# Designing a minibinder against a hexapeptide transferase family protein

A phenylalanine sat midway along the target's N-terminal helix, among leucines, alanines and arginines. The target was a hexapeptide transferase family protein, or possibly one domain of it, from the Erythrobacter/Porphyrobacter group. The binder had 67 residues and three helices.

Target sequence: MLIAIRKRLYLAFAAIRRQYLRSVWGMDIGKGVLISGKAFLDYTHPKGIHIGDHTIITPGARIFAHDFVGAHHDDTRIGKCCFIGANVVVTAGVTIGDHCVIAAGSIVNGHVPDRSMVAGNPARIVKTGINTGHHGRMVAWAEGRIDEPAQTLHGTTAPKPLNGPQHTQTSD

Starting binder: DDDDDDDDDAEILALARSLAKLFKASGFSEEEIREYVYETFVEEGFDDFSDFYTLYALIMAALEELQ

Co-folded model of the target and the binder:
């Protein structure tokens, strides 16, 4: 079946890439991590990139360990069993906990606690207490709560969301 | 960790063997295998052609073992 062939080709190339990132760049990449060929990892401070076991980094995601404006290197940490959605940006020095889901297009500029789903620019916690397996796959009957108010990420001074559309502006 | 490196090597070899079985069962010619592996490599955004040649060589070696 062509779908099964494509999946295995992707997994094989991802495994070769993971081995390369560890051995040549010294990145701290856990067991079973899948990094899309279309994702970007910050090669200016590769030893500052830490990705826990069984996390997936999907296409267009950008993981930084260098803050150009601050002219410094920071360790950026992503826990195990996370889903990093398409086109997500993780800024330098951020810690994302274990079992997190980062919605596509999110800009993560602060700490994300374990078992959290976050979304937006800047990212806000939209659900807590989630459960994930390998590659951030949510358990179908997880006990997370979607109705929690949007929260400023821990360790950030980003303003609270205001009323508005789902782009960079907010309104009451 | 040496165990992490061994795990990746074993995973890559197992995937190459599984791919060889699937390609053989699907009736792919050697040229069709090369084209399909290359197309997937490019479409998934990988750009280090040494990785393409590495996987392709492993698949072809596994196909010979099946003969």
């Amino acid at each position: 079946m062509l779908i099964a062939i494509r999946k295995r080709l992707y997994l094989a190339f991802a495994a070769i890439r993971r081995q390369y990132l560890r051995s040549v760049w010294g990145m701290d990449i856990g067991k079973g991590v899948l990094i899309s060929g279309k994702a970007f990892l910050d090669y200016t401070h590769p030893k500052g990139i830490h990705i826990g076991d069984h996390t997936i980094i999907t296409p267009g995601a950008r993981i930084f360990a260098h803050d150009f404006v601050g002219a410094h290197h920071d360790d950026t940490r992503i826990g195990k069993c996370c889903f990093i959605g398409a086109n997500v940006v993780v800024t330098a020095g951020v810690t994302i906990g274990d079992h997190c889901v980062i919605a596509a297009g999110s800009i993560v500029n602060g700490h994300v606690p374990d078992r959290s789903m976050v979304a937006g620019n800047p990212a806000r916690i939209v659900k807590t207490g989630i459960n994930t397996g390998h590659h951030g796959r949510m358990v179908a009957w997880a006990e997370g709560r979607i109705d929690e108010p949007a929260q400023t990420l821990h360790g950030t001074t980003a303003p609270k969301p205001l009323n508005g559309p789902q782009h960079t502006q907010t309104s009451d | 960790d040496d165990d992490d490196d061994d795990d990746d090597d074993a995973e890559i070899l197992a995937l190459a063997r599984s791919l060889a079985k699937l390609f053989k069962a699907s009736g792919f010619s050697e040229e069709e295998i090369r084209e399909y592996v290359y197309e997937t490599f490019v479409e998934e955004g990988f750009d280090d052609f040494s990785d393409f040649y590495t996987l392709y060589a492993l698949i072809m070696a596994a196909l010979e073992e099946l003969q």

All structures and outcomes here came from computation, not measurement. Each step made substitutions in the binder and was compared with the best design so far.

## The target's N-terminal helix and the loop at Gly37

Step 1 changed Asp9 to Leu and Leu22 to Val, both in the first helix. The predicted interface was about as good as before. Leu9 gave up a hydrogen bond to target Gln19, while the shorter Val22 kept target Ile5 but lost Ala4 and Arg8. These losses seemed tolerable, but the starting design remained the best so far.

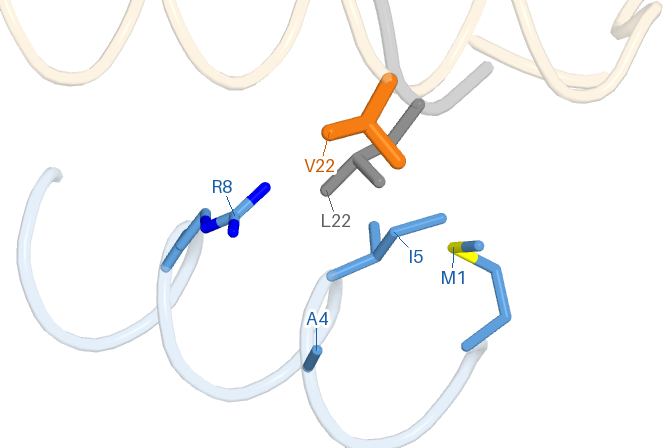
Leu22 to Val near target Ala4, Ile5 and Arg8, with the old side chain gray, the new one orange and target residues blue. Each close-up shows one of several predicted models, with close polar atoms joined by dashes; some don't hold up in repeat predictions, and the text doesn't count them.

Step 2 changed Glu43 to Trp and Gly45 to His. In short, the prediction was far worse, with no reliable placement of the binder. Glu43, in the second helix, had formed a salt bridge with target Arg6, which tryptophan cannot do. Histidine may also have crowded the loop beside target Gly37 and Lys38.

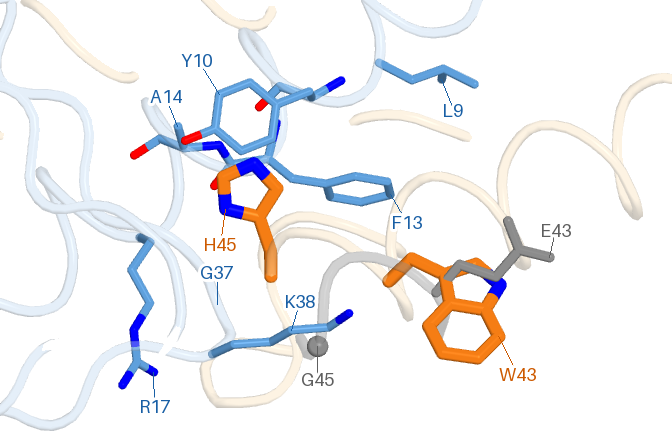
Glu43 to Trp and Gly45 to His, overlaid on the earlier pose near target Tyr10, Gly37 and Lys38.

In step 3, Asp7 to Gln and Leu19 to Lys sharply lowered predicted binding and left the pose uncertain. Asp7 had only grazed target Lys31, but Leu19 had nestled against target Ile5, Arg8 and Leu9. A positive charge probably suited that greasy patch poorly.

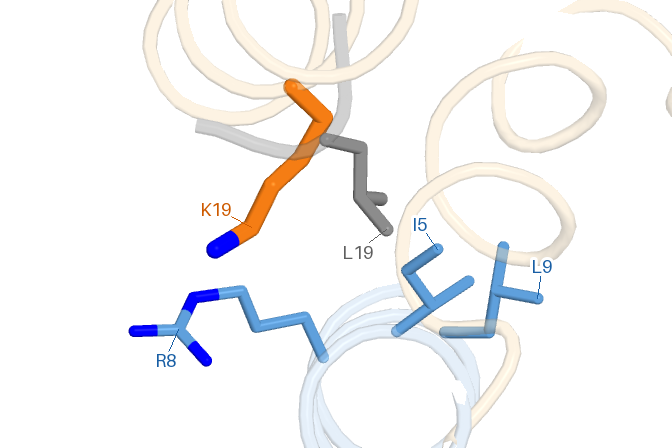
Leu19 to Lys, overlaid on the earlier pose near target Ile5, Arg8 and Leu9.

Consider step 4, Leu22 to Arg with Leu55 to Lys. Predicted affinity fell steeply, and no convincing complex emerged. Leu22 had covered target Ala4, Ile5 and Arg8, and Leu55, in the third helix, had covered target Ala12 and Phe13. Either new charge could have spoiled the nonpolar packing.

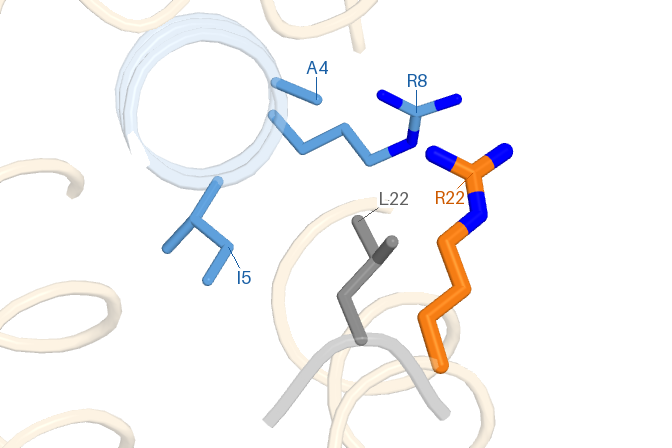
Leu22 to Arg, overlaid on the earlier pose near target Ala4, Ile5 and Arg8.

In step 5, Asp7 to Arg and Gly45 to Ala made the modelled binder bind far worse, without a dependable pose. Neither original residue had done more than brush the target, so contacts explained little. The loop may have needed glycine's backbone freedom, or arginine may have been repelled by target Lys31.

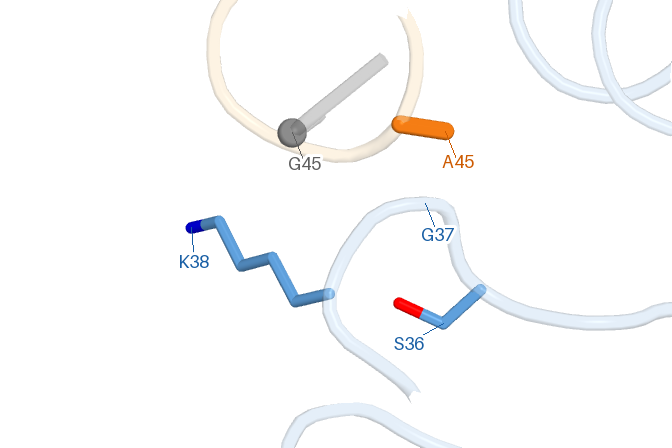
Gly45 to Ala, overlaid on the earlier pose near target Ser36, Gly37 and Lys38.

## Around target Phe13 and Tyr10

Step 6 changed Phe23 to Val and Phe41 to Ile. The outcome was a large decline in predicted binding, with the docking unresolved. The rings had rested on target Ile5 and Phe13, respectively, and smaller, branched side chains may have left gaps.

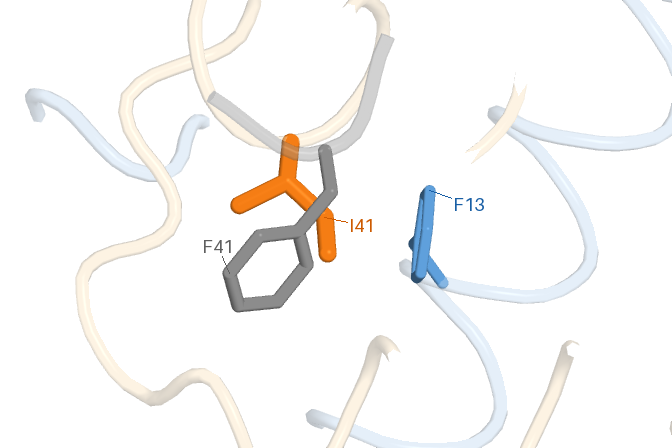
Phe41 to Ile beside target Phe13.

Step 7 changed Glu11 to Trp and Phe46 to Trp. The predicted interface was much poorer, and its geometry uncertain. Glu11 had paired with target Arg18, while the loop residue Phe46 had fitted among target Tyr10, Phe13, Ala14, Arg17 and Gly37. The lost charge or an oversized ring could have been responsible.

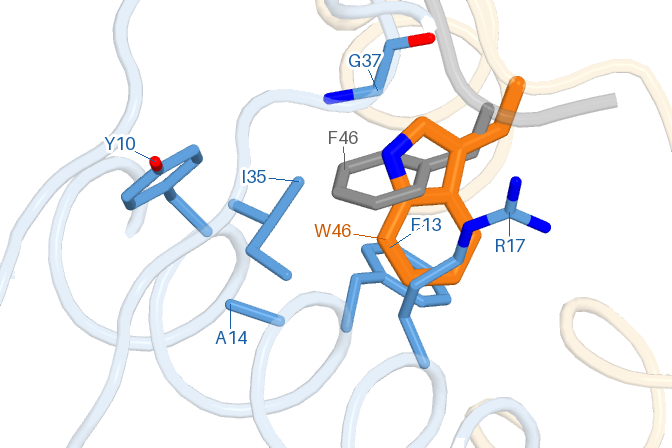
Phe46 to Trp, overlaid on the earlier pose near target Tyr10, Phe13 and Arg17.

Step 8 changed Asp7 to Tyr and Glu44 to Thr. In a word, the prediction was worse. Tyr7 scarcely reached the target. Thr44 stayed against target Tyr10 and added backbone hydrogen bonds with Gly37 and Lys38, but binder Phe46 lost target Tyr10 and Ala14, perhaps offsetting that gain.

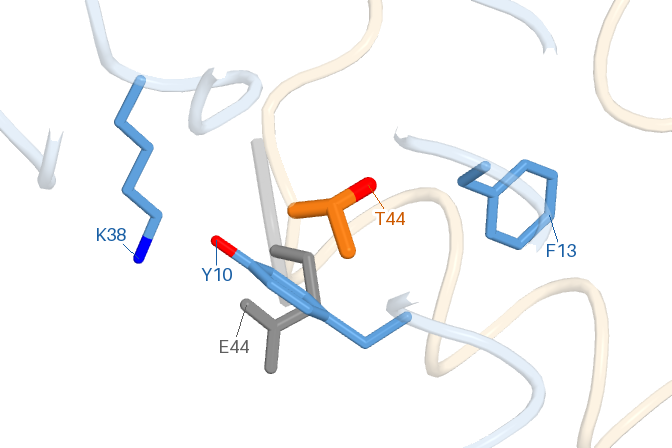
Glu44 to Thr near target Tyr10, Phe13 and Lys38.

In step 9, Asp7 to Glu and Phe52 to Asn greatly reduced predicted binding, leaving no trustworthy pose. Asp7 had only skimmed target Lys31, and Phe52 target Phe13. Since the first substitution kept its charge, a plausible cause was that removing the ring loosened the binder's own core.

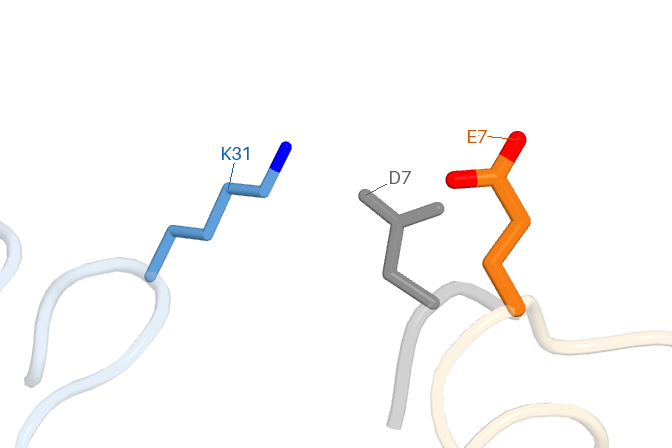
Asp7 to Glu, overlaid on the earlier pose near target Lys31.

## The binder's first helix

Step 10 paired Glu11 to Met with Leu15 to Trp. Predicted affinity was lowered. Met11 could not keep the salt bridge to target Arg18. Trp15 retained target Leu11 and Ala12 but lost Arg8, and binder Leu22 slipped off target Ala4, suggesting that the bulky ring disturbed the fit.

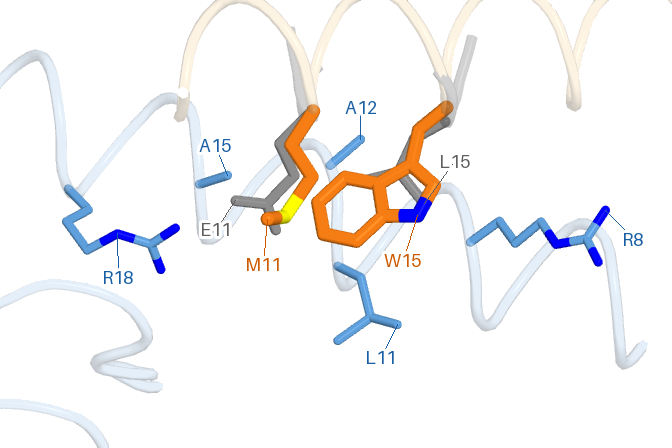
Leu15 to Trp and Glu11 to Met near target Arg8, Leu11, Ala12 and Arg18.

In step 11, Asp5 to Tyr and Phe23 to Met made the binder bind much worse in the prediction, with no settled placement. Asp5 had lain lightly against target Gln19, and Phe23 had packed against target Ile5. Flexible methionine may have replaced the ring poorly, though the tyrosine could also have contributed.

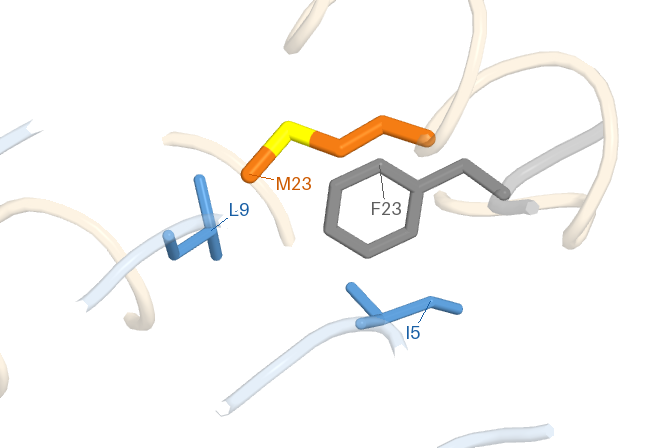
Phe23 to Met near target Ile5 and Leu9.

Step 12 changed Leu19 to Tyr and Phe41 to His. The result was a steep decline in predicted binding and an unreliable pose. Both substitutions brought polar groups to hydrophobic contacts, the first at target Ile5 and Leu9, the second at target Phe13. Tyrosine may also have been too large.

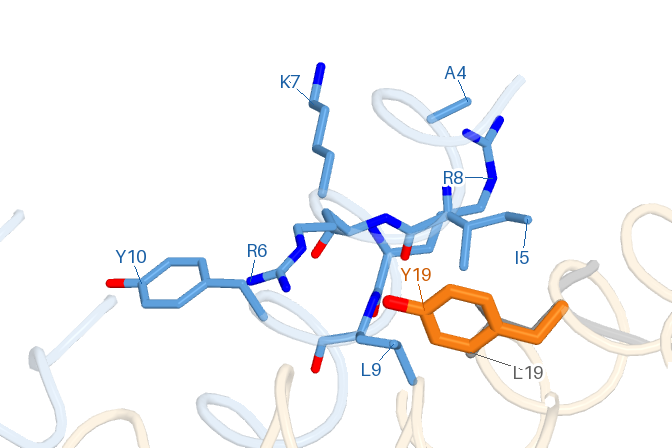
Leu19 to Tyr, overlaid on the earlier pose near target Ile5, Arg8 and Leu9.

## The rim of the interface

Step 13 changed Glu39 to Ala in the second helix and Phe49 to Lys in the third. The predicted interface was better, and both substitutions were carried forward. Neither position held a steady target contact before or after, so any benefit was presumably indirect, perhaps through the binder's fold.

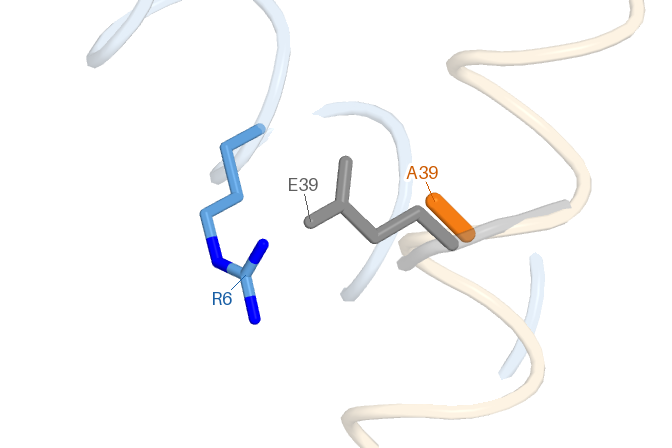
Glu39 to Ala, with target Arg6.

Step 14 changed Asp2 to Pro, Asp9 to Ser and Thr54 to Tyr. The prediction, in a word, was better, and all three were kept. None of these positions had a steady contact in the preceding design. Now the pose shifted, Ser9 hydrogen-bonded to target Gln19, and Tyr54 reached target Ile16, while Pro2 stayed clear. Binder Glu44 also gained a backbone hydrogen bond with target Gly37. Any of these changes could have helped.

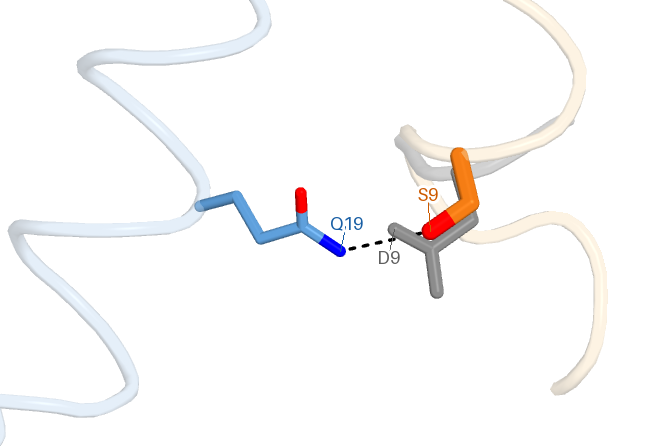
Asp9 to Ser beside target Gln19.

In step 15, Asp7 to Glu and Asp51 to Glu raised predicted binding, and both were retained. Glu7 merely brushed target Lys31. Glu51 kept its packing against target Ile16 and, probably through its longer reach, added a salt bridge to Arg17. Binder Asp5 engaged target Gln19 and Arg22, and binder Asp48 bonded to target Tyr20, although Phe46 lost target Tyr10 and Ala14.

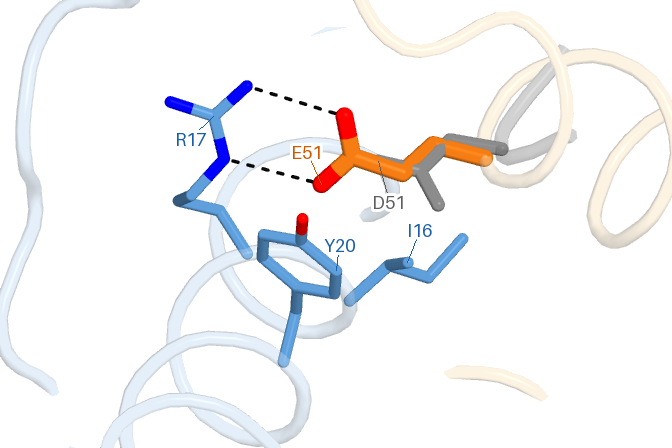
Asp51 to Glu near target Ile16, Arg17 and Tyr20.

## The target's arginines and their hydrophobic neighbors

Consider step 16, Glu7 to Lys, Glu11 to Lys and Leu19 to Phe. Predicted affinity dropped sharply. Neither lysine held a contact, and the salt bridge to target Arg18 vanished. Phe19 traded target Ile5 for Ala12, while binder Leu15 and Leu22 lost packing. Despite some gains elsewhere, reversed charges and extra bulk probably suited this surface poorly.

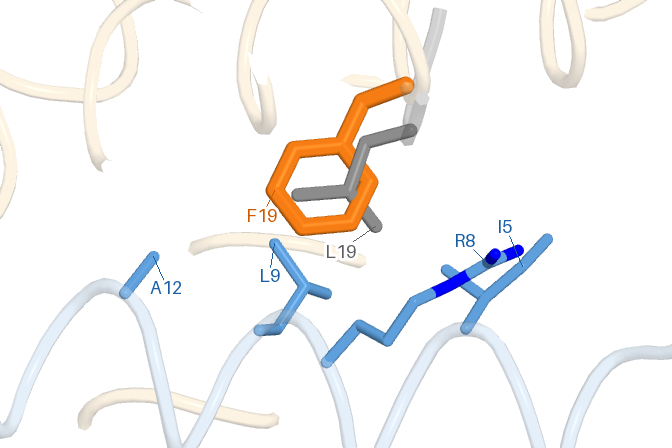
Leu19 to Phe near target Ile5, Arg8, Leu9 and Ala12.

In step 17, Asp5 to Trp, Glu7 to Tyr and Ile12 to Met made the modelled binder bind worse. Trp5 lay against target Ile16, Gln19 and Tyr20 but gave up the bonds to Gln19 and Arg22. Tyr7 made no lasting contact, Met12 exchanged target Ala15 for Ala12, and binder Glu44 lost its bond to target Gly37. The added packing apparently did not repay the polar losses.

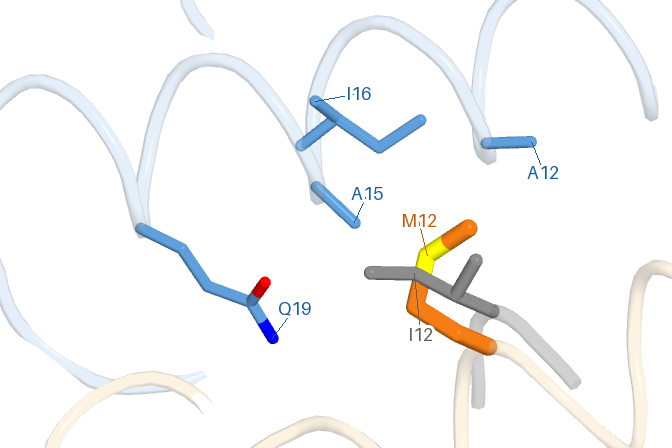
Ile12 to Met near target Ala12, Ala15 and Ile16.

Step 18 changed Asp8 to Pro and Ser18 to Glu. The outcome was a decline in predicted binding. Glu18 turned a hydrogen bond with target Arg8 into a salt bridge, but Pro8 abandoned salt bridges to target Arg18 and Arg22. Binder Asp5 and Ser9 also lost their partners, possibly because proline distorted the helix.

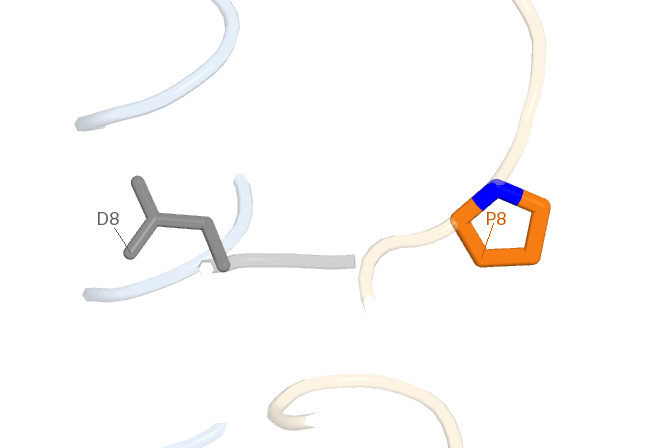
Asp8 to Pro, with the old binder overlaid on the new pose.

Step 19 changed Leu19 to Asp and Phe46 to Gln. The predicted interface was far worse, with no credible pose. Leu19 had packed against target Ile5, Arg8 and Leu9, and Phe46 against target Phe13, Arg17 and Gly37. Polar replacements probably weakened one or both patches.

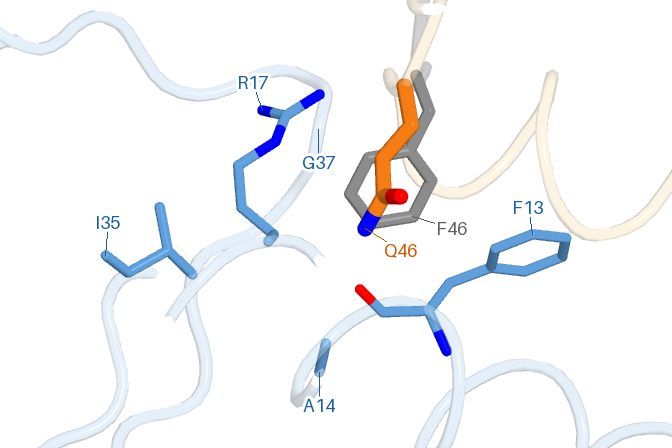
Phe46 to Gln, overlaid on the earlier pose near target Phe13, Arg17 and Gly37.

## The whole interface

The best design overall came from step 15 and carried the substitutions of steps 13, 14 and 15. It was predicted to bind far better than the starting design, with a confidently modelled interface.

Final binder: DPDDDDEDSAEILALARSLAKLFKASGFSEEEIREYVYATFVEEGFDDKSEFYYLYALIMAALEELQ

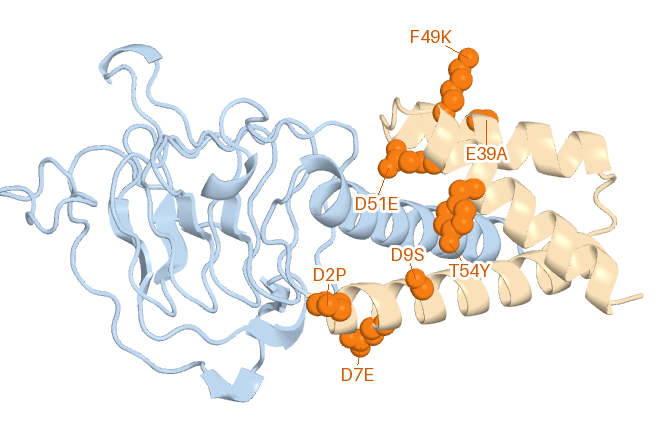
The final complex, with the target pale blue, the binder pale orange and side chains that differ from the start as orange spheres.

Substitutions were always tested together, so lessons about single positions remained inferences. The predictions favored a hydrophobic strip along the target helix: binder Leu15 against target Leu11 and Ala12, Leu19 and Phe23 against target Ile5, and Phe41, Phe46 and Leu55 around target Phe13. Binder position 22 tolerated valine as well as leucine.

Around that strip, they favored acids facing arginines: binder Asp5, Asp8 and Glu11 toward target Arg18 and Arg22, Glu43 and Glu44 toward target Arg6, and Glu51 toward target Arg17. Binder Ser9 and Tyr54 added a hydrogen bond and packing at the rim. The predictions disfavored designs that put charges or larger rings into the strip, replaced its phenylalanines, filled in binder Gly45, or stripped the acids from the target's arginines.